Side-chain recognition at the surface of holo-[acyl-carrier-protein] synthase

The target was holo-[acyl-carrier-protein] synthase from Thermotogae, an enzyme that attaches the phosphopantetheine arm to acyl carrier protein. The chain used here may represent one domain of the protein.

Target sequence: MYGLGIDIVEVERIDERISRRILGENEKQIYEQIINNEARRRFLAGRFAVKEALAKALSIRTFDFRSAEFLRSEDGAPVPSETTIDIAGNREVRASISHEKKYVVAVVLVI

The site comprised an exposed strand, neighboring helices and the loops around them, and it mixed nonpolar side chains with many charged ones. A 63-residue minibinder met this surface with three strands and their adjoining loops.

Starting binder sequence: QKLEVFVLPVLDDGNGKSVLRAVVFADDDDDDESSLPLGKFDFSADDGYTEEEIKERAKALVQ

Here is the predicted structure of the unmutated complex.
């Protein structure tokens, strides 16, 4: 049975202090290299949205946000870490994140 | 134990309705599970609560 989740987050008003609760160590390294404030909030909103979308796709309320990392491919696409795949019961996890000026949307498919 | 609450504006479930999502964490230096939310609660933007009121309600709901 496939799982599908979507979440949409408003970028502008995100409190960057949530980053210490949301981002795992590898994600934090990416985040810390972003200098532009709006781009930092966009990255953070994207990672929150994709982890919320994962929770919806798995039909669970929550998990340890920092453990459920989404890393980057060479093309910049979100790639689930091994821990994220473990959280998904070793099923295939596919994710996409798109953004506009005000919003980030994330979609997660668990196969 | 002290609680930390973040309120994030999101869109609900594909309906396009504005929701304020409150995510509650334990807020102390000794918490082993600080990255696992104690609770997540969605409030309709139409309810008219301030961010502070949402935080207080979310704290009450995890206690």
């Amino acid at each position: 049975m496939y799982g599908l989740g979507i979440d949409i987050v408003e970028v502008e008003r995100i409190d960057e202090r949530i980053s210490r609760r949301i981002l795992g160590e590898n994600e934090k390294q990416i985040y810390e290299q972003i200098i532009n404030n709006e781009a930092r909030r966009r990255f953070l909103a994207g990672r929150f949205a994709v982890k919320e979308a994962l929770a919806k796709a798995l039909s669970i309320r929550t998990f340890d946000f920092r453990s459920a990392e989404f890393l980057r491919s060479e093309d910049g696409a979100p790639v689930p870490s091994e821990t994220t795949i473990d959280i998904a019961g070793n099923r295939e996890v596919r994710a996409s994140i798109s953004h506009e000026k005000k919003y980030v949307v994330a979609v997660v498919l668990v196969i | 134990q002290k609680l930390e609450v973040f309120v994030l504006p999101v869109l609900d479930d594909g309906n396009g309705k504005s929701v304020l999502r409150a995510v509650v964490f334990a807020d102390d230096d000794d918490d082993d599970e600080s990255s696992l939310p104690l609770g997540k609660f969605d409030f309709s933007a139409d309810d008219g609560y301030t961010e502070e009121e949402i935080k207080e309600r979310a704290k009450a709901l995890v206690q």

In the starting model, the binder's first strand ran alongside the target's Ile8 to Glu10, and its second strand passed over the target's Phe48, Phe65 and Arg21. A following loop lay against the target's Thr62 to Arg66, and the third strand reached the target's Glu52. All structures and binding effects described here were computed, and none was measured in a laboratory. Each variant carried one binder mutation and was compared with its parent, the best design up to that point.

1. K40W, in the binder's third strand, gave a much poorer predicted binder. In the parent, Lys40 lay against the target's Glu52, formed a salt bridge with it and donated a hydrogen bond to the backbone of the target's Arg61. The variant could not be placed on the target with confidence, so its contacts were unknown. A bulky, neutral indole was probably ill suited to a site occupied by a flexible chain with a charged tip.

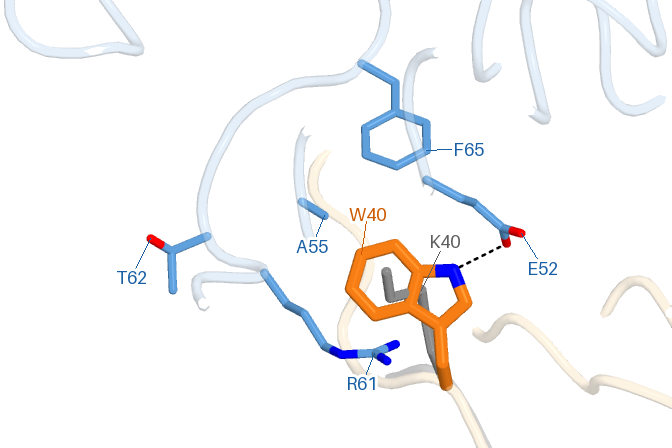
K40W beside the target's Glu52, Arg61 and Phe65, with the old side chain in gray, the new one in orange and target residues in blue. Each close-up shows one of several predicted models, with close polar atoms joined by dashes; the text follows the consensus of the predictions, so the two can differ.

2. S34G, in the binder's loop between the second and third strands, left predicted binding about the same. Ser34 had made a backbone hydrogen bond to the target's Arg21, whereas Gly34 only grazed the target's Asp64 and Arg66. That bond appeared dispensable in this setting, and the starting design remained the parent.

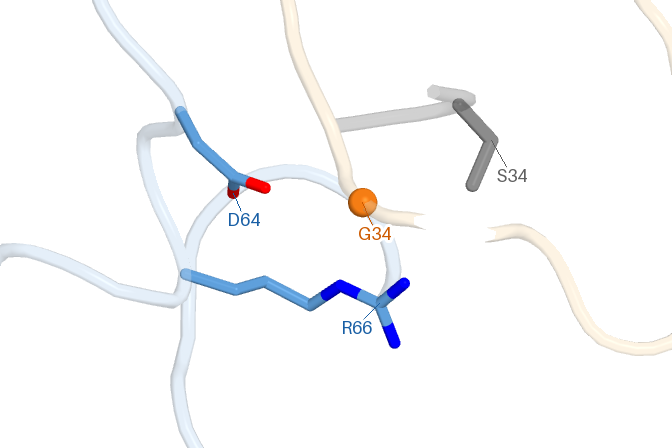
S34G near the target's Asp64 and Arg66, with the old binder superimposed on the new pose.

3. R21V, in the binder's second strand, was expected to hurt. The binder's Arg21 had formed salt bridges with the target's Asp7 and Glu52, although it also lay near the like charge of the target's Lys56. No reliable pose emerged with valine, which is short and uncharged. The result suggested that pairing with the acidic residues was worth more than relief from the nearby lysine.

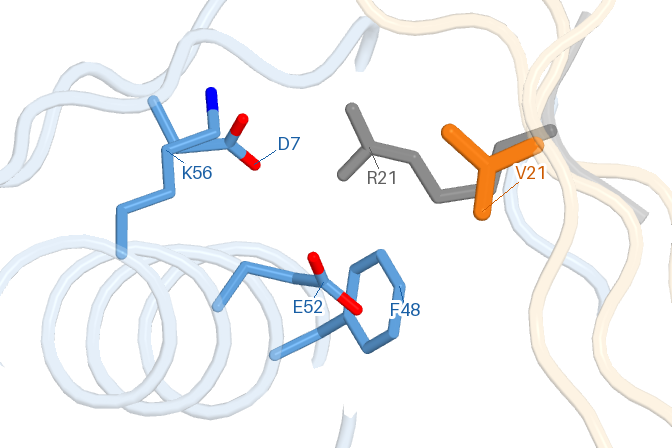
R21V in the binder, shown with the target's Asp7, Phe48, Glu52 and Lys56.

4. S34D made no appreciable difference to the calculation. The backbone hydrogen bond from the binder's Ser34 to the target's Arg21 was absent, and the new carboxylate sat close to the target's Asp64. Such a pairing is normally repulsive, but a mobile, solvated loop may have softened its effect. The mutation was not retained.

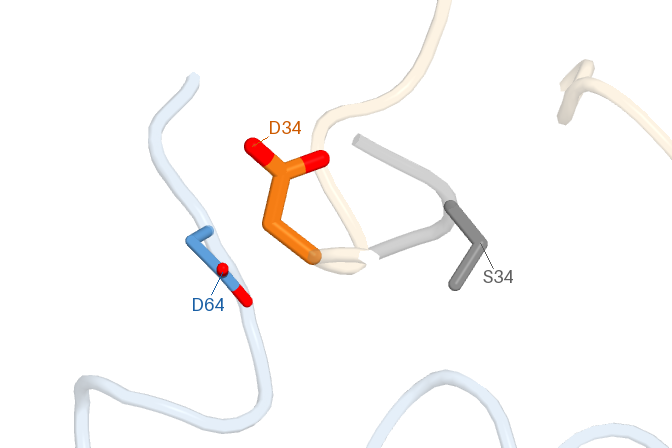
S34D beside the target's Asp64, with the old binder overlaid on the new pose.

5. D27Y, in the binder's loop just beyond the second strand, was disfavored by the calculation. Both aspartate and tyrosine made only marginal contact with the target's Arg21, so direct contacts did not explain the difference. One possibility was that a negative charge helped at longer range near this arginine-rich surface.

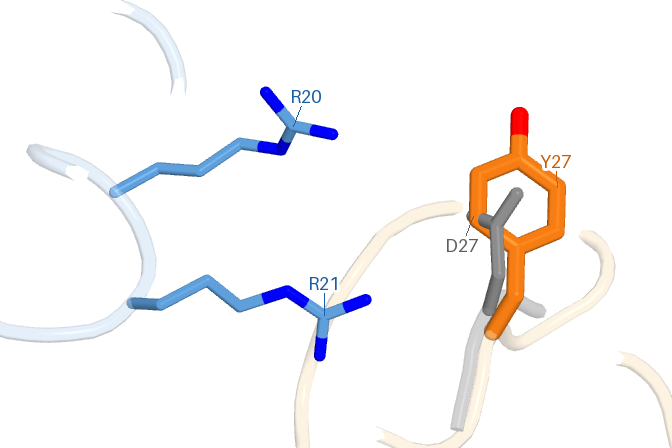
D27Y with the target's Arg20 and Arg21.

6. K40H produced a poorer predicted binder. The calculation found no dependable pose to compare with that of the binder's Lys40, which engaged the target's Glu52 and the backbone of Arg61. Histidine is shorter than lysine and mostly uncharged at neutral pH. Together with the tryptophan result, this pointed to a need for both reach and positive charge.

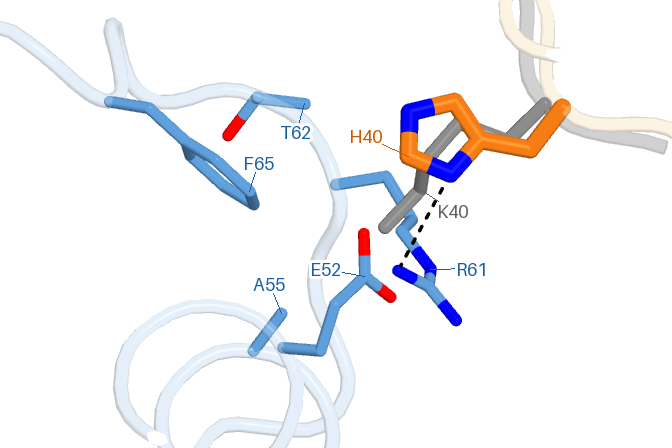
K40H among the target's Glu52, Ala55, Arg61, Thr62 and Phe65.

7. S35A, in the binder's long loop, was expected to hurt. Ser35 had shared a main-chain hydrogen bond with the target's Phe65 and rested against Arg66, whereas Ala35 merely brushed the target's Asp64 and Arg66. The binder's Phe25 and Pro37 also lost contact with the target's Phe65, and its Val23 with the target's Phe48. A new salt bridge from the binder's Asp27 to the target's Arg20 evidently did not compensate. Removing one hydroxyl group thus seemed to alter how the loop and the nonpolar core were seated.

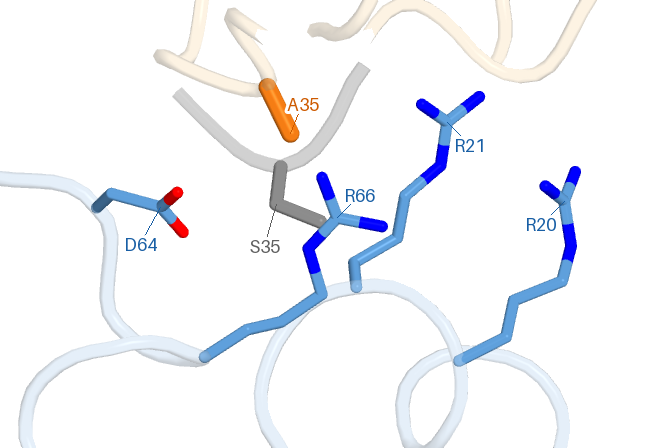
S35A with the target's Arg20, Arg21, Asp64 and Arg66.

8. F25Y, in the binder's second strand, was a poorer predicted binder than the parent. Phe25 had lain against the target's Arg21 and Phe65, and tyrosine kept only the arginine contact. The binder's Ser35 and Pro37 also disengaged from the target's Phe65, and its Val23 left the target's Phe48. The added hydroxyl may have been too bulky or too polar for this space, displacing the ring and its neighbors.

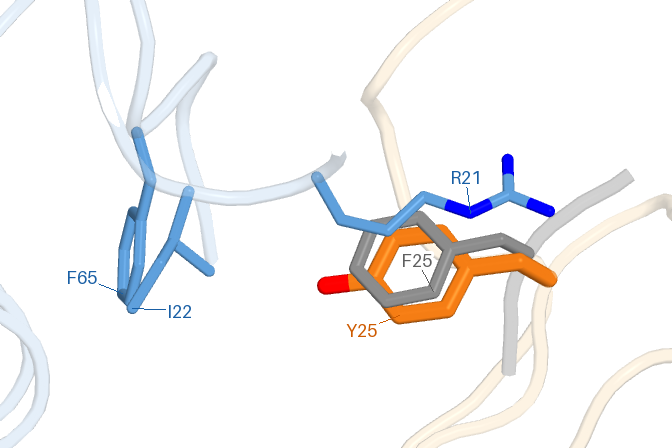
F25Y beside the target's Arg21, Ile22 and Phe65.

9. F25H was strongly disfavored by the calculation. The model gave no trustworthy placement for this variant. Histidine preserved a flat ring at the binder position that had contacted the target's Arg21 and Phe65, but that ring is smaller and much more polar. Aromatic character alone was apparently insufficient.

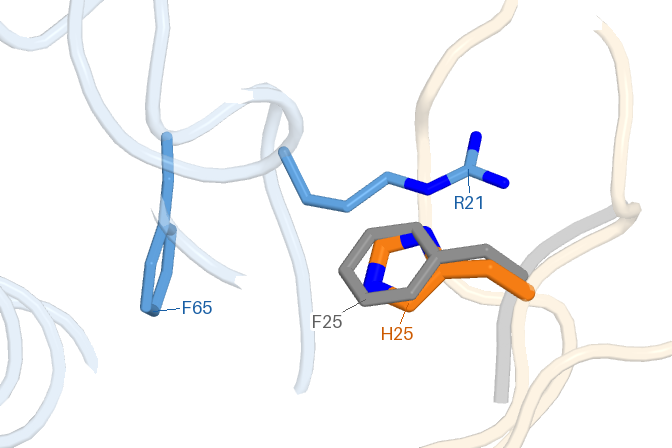
F25H with the target's Arg21 and Phe65.

10. F25G was expected to hurt severely, and its pose was uncertain. Glycine removed the whole side chain that the binder had presented to the target's Arg21 and Phe65. Because glycine also tends to destabilize strands, the penalty could have reflected the binder's own fold as well as the missing surface.

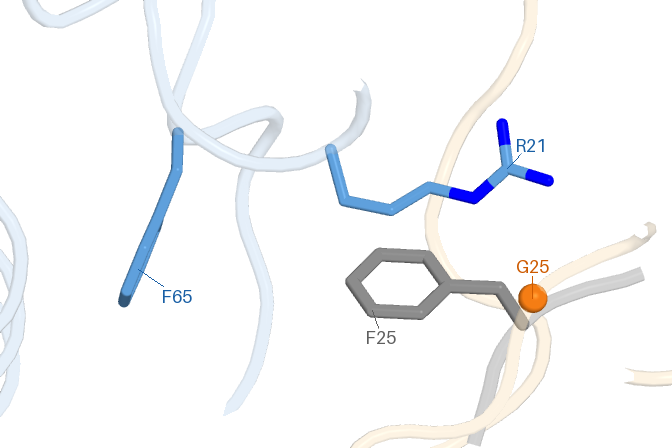
F25G near the target's Arg21 and Phe65.

11. E4R, in the binder's first strand, gave a far poorer predicted binder. Glu4 had formed salt bridges with the target's Arg20 and Arg21. The variant had no well-defined pose, but in the parent's geometry the reversed charge would have faced these same arginines. Attraction had most likely been exchanged for repulsion.

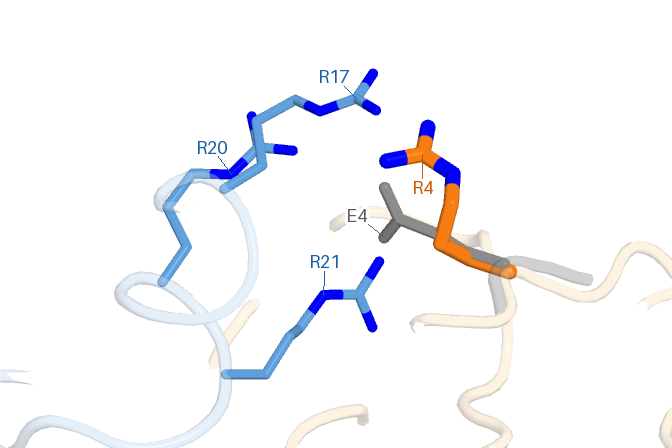
E4R with the target's Arg17, Arg20 and Arg21.

12. F25N was heavily disfavored by the calculation, which again produced no credible pose. A small polar amide offered little to replace the binder's phenyl ring against the target's Arg21 and Phe65. The substitutions at this position were consistent with a need for a large, nonpolar side chain of closely matched shape.

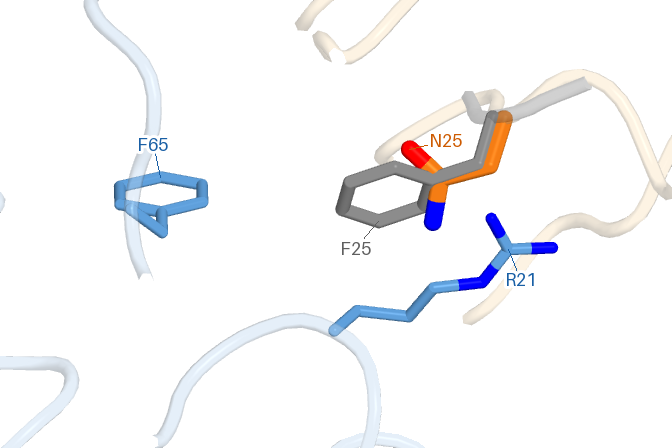
F25N near the target's Arg21 and Phe65, with the variant superimposed on the parent's pose.

13. S35G gave a much better predicted binder and became the new parent. The binder's Gly35 gave up the contact that serine had made with the target's Arg66 but kept the main-chain hydrogen bond with Phe65. In addition, the binder's Asp27 formed a salt bridge with the target's Arg21, and the backbone of its Glu33 made a hydrogen bond to the target's Arg66. Since alanine had been disfavored, smaller size alone was not the explanation. Glycine's access to unusual backbone angles may have let the loop settle more closely.

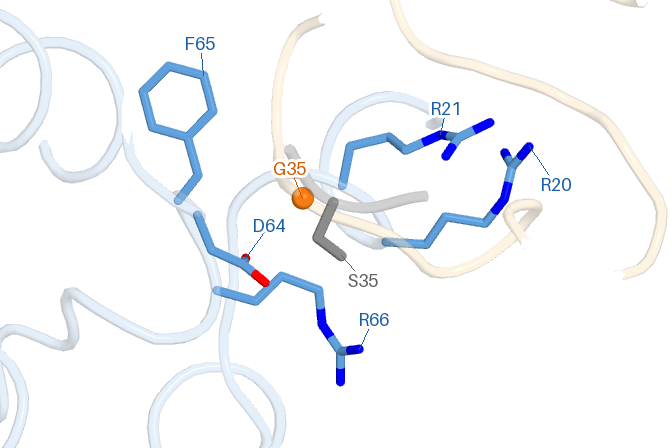
S35G with the target's Arg20, Arg21, Asp64, Phe65 and Arg66.

14. G35Q was expected to hurt greatly relative to the glycine-bearing parent. The binder's Gln35 lay against the target's Arg66, but the main-chain bond with Phe65 was gone. Also lost were the contacts of the binder's Phe25 with the target's Phe65 and of its Leu11 with the target's Tyr103, along with the hydrogen bond from its Ser34 to the target's Arg21. The side chain seemed to hold the loop out of position, with effects extending to the first strand.

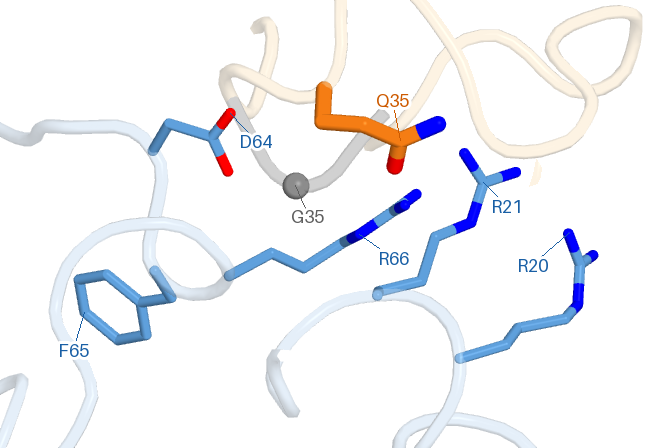
G35Q among the target's Arg20, Arg21, Asp64, Phe65 and Arg66.

15. S34A was disfavored by the calculation. The binder's Ala34 kept the backbone hydrogen bond to the target's Arg21, and its Asp13 gained a salt bridge with the target's Lys56. However, the links that had appeared with S35G were lost, namely the binder's Asp27 to the target's Arg21 and its Glu33 to the target's Arg66. Glycine and aspartate had been tolerated at position 34, but in the earlier parent. Serine may have mattered more beside Gly35, or alanine may simply have suited the loop less well.

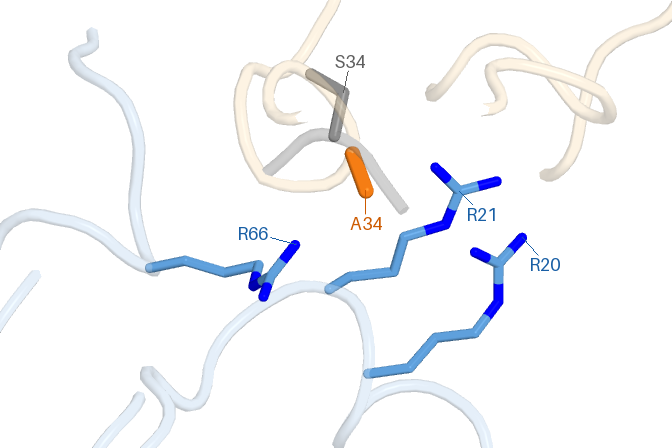
S34A with the target's Arg20, Arg21 and Arg66.

16. L8I, in the binder's first strand, was expected to help and was carried forward with S35G. Leucine had contacted the target's Ile14, Ile18 and Phe48, while isoleucine retained only Ile18 and Phe48. The contacts therefore did not account for the gain. Isoleucine branches at its beta carbon and favors strand conformations, so it may have steadied this segment while still covering the nonpolar patch.

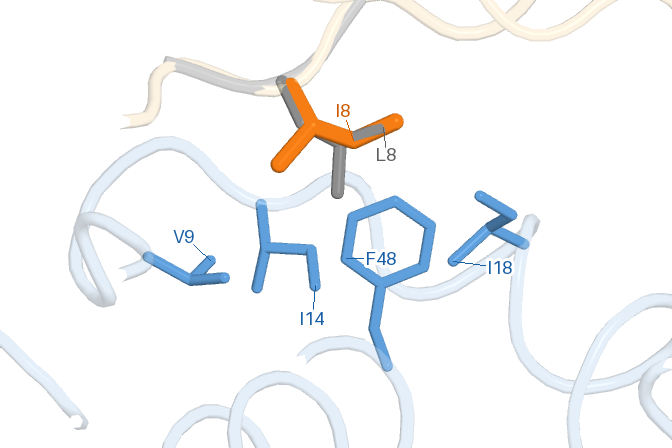
L8I beside the target's Val9, Ile14, Ile18 and Phe48.

17. D13P, in the loop after the binder's first strand, was favored by the calculation and joined S35G and L8I in the parent. Asp13 had made no persistent contact with the target, whereas Pro13 rested against the target's Ile6. The ring extended the nonpolar contact along the target's strand and may also have stiffened the loop. This variant could not separate the two effects.

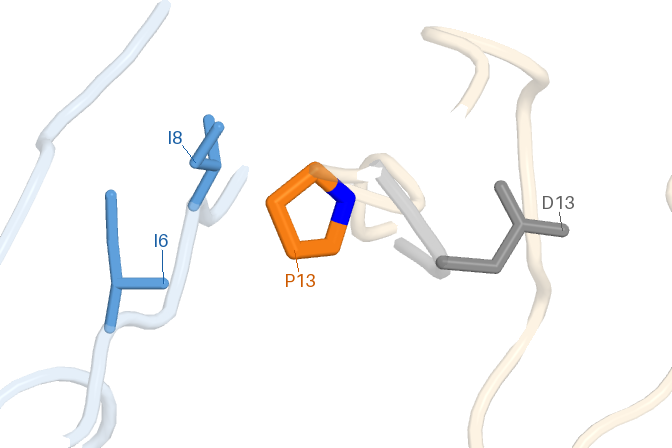
D13P near the target's Ile6 and Ile8, with the old binder superimposed on the new pose.

18. G35L gave a far poorer predicted binder. In this parent, the backbone of the binder's Gly35 was hydrogen-bonded to the target's Asp64 as well as to the main chain of Phe65. Leucine replaced these bonds with side-chain contact against the target's Arg66. The binder's Phe25 and Pro37 drew away from the target's Phe65, and its Ser34 lost the bond to the target's Arg21. Polar glutamine had behaved similarly, which implicated bulk and backbone geometry more than polarity.

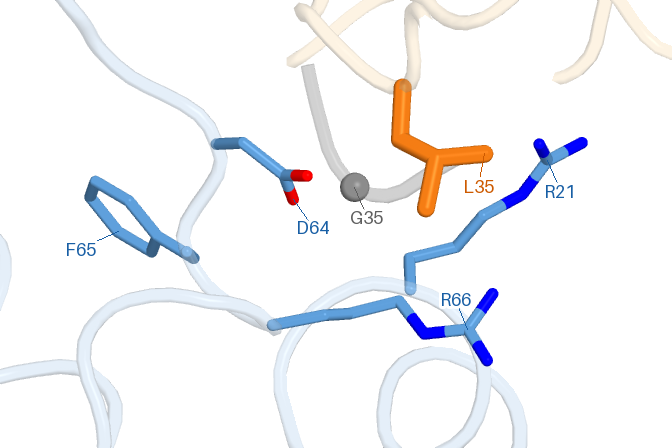
G35L with the target's Arg21, Asp64, Phe65 and Arg66.

19. V23L, in the binder's second strand, left predicted binding essentially unchanged and was not kept. Valine had touched the target's Phe48, and the longer leucine reached Phe65 as well. At the same time, the binder's Phe25 lost contact with the target's Phe65, and its Asp27 lost the salt bridge with the target's Arg21. The larger side chain appeared to redistribute contacts with no net gain.

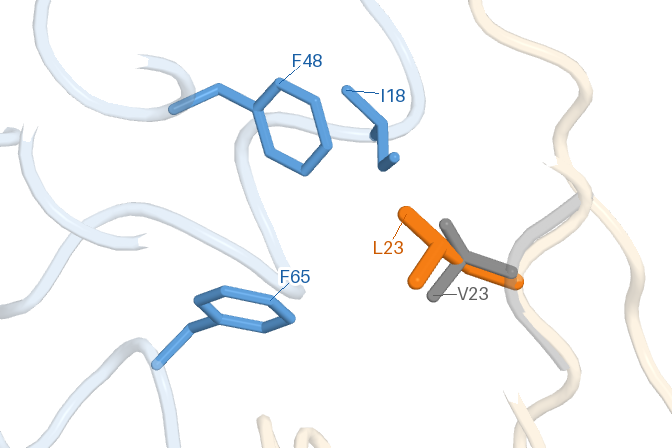
V23L beside the target's Ile18, Phe48 and Phe65.

The best design overall was L8I+D13P+S35G. It was a much better predicted binder than the starting design, and its interface was modelled with confidence.

Final binder sequence: QKLEVFVIPVLDPGNGKSVLRAVVFADDDDDDESGLPLGKFDFSADDGYTEEEIKERAKALVQ

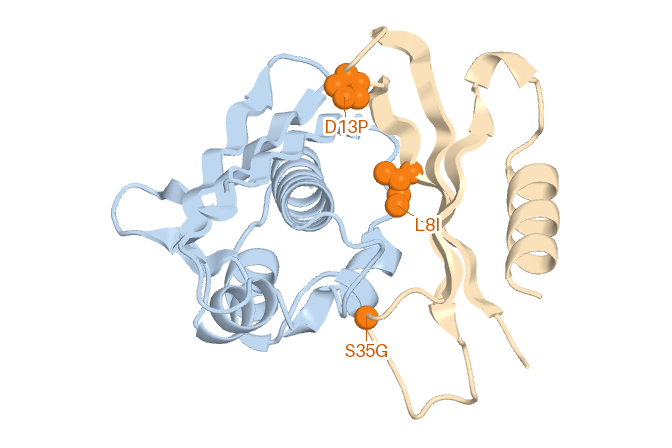
The whole final complex, with the target in pale blue, the binder in pale orange and the side chains that differ from the start as orange spheres.

Taken together, the predictions favored a binder with a nonpolar center against the target's Ile18, Phe48 and Phe65. Isoleucine was preferred to leucine at binder position 8, valine and leucine were comparable at 23, and phenylalanine outperformed every alternative tried at 25. Proline at 13 added contact with the target's Ile6. The binder's Pro9 and Leu11 paired through the main chain with the target's Glu10 and Ile8, and its Phe6 lay against the target's Arg17 and Ile18, although these positions were never varied.

Around that center, the calculation favored complementary charges: acidic binder residues at 4 and 27 near the target's Arg20 and Arg21, and long basic ones at 21 and 40 toward the target's acidic patch of Asp7 and Glu52. In the loop, it favored glycine at binder position 35, with its backbone bonded to the target's Asp64 and Phe65, and serine over alanine beside it at 34. The changes to avoid, by these predictions, were a bulky side chain or alanine at 35, a smaller or more polar residue at 25, charge reversal at 4, and loss of charge at 21, 27 or 40.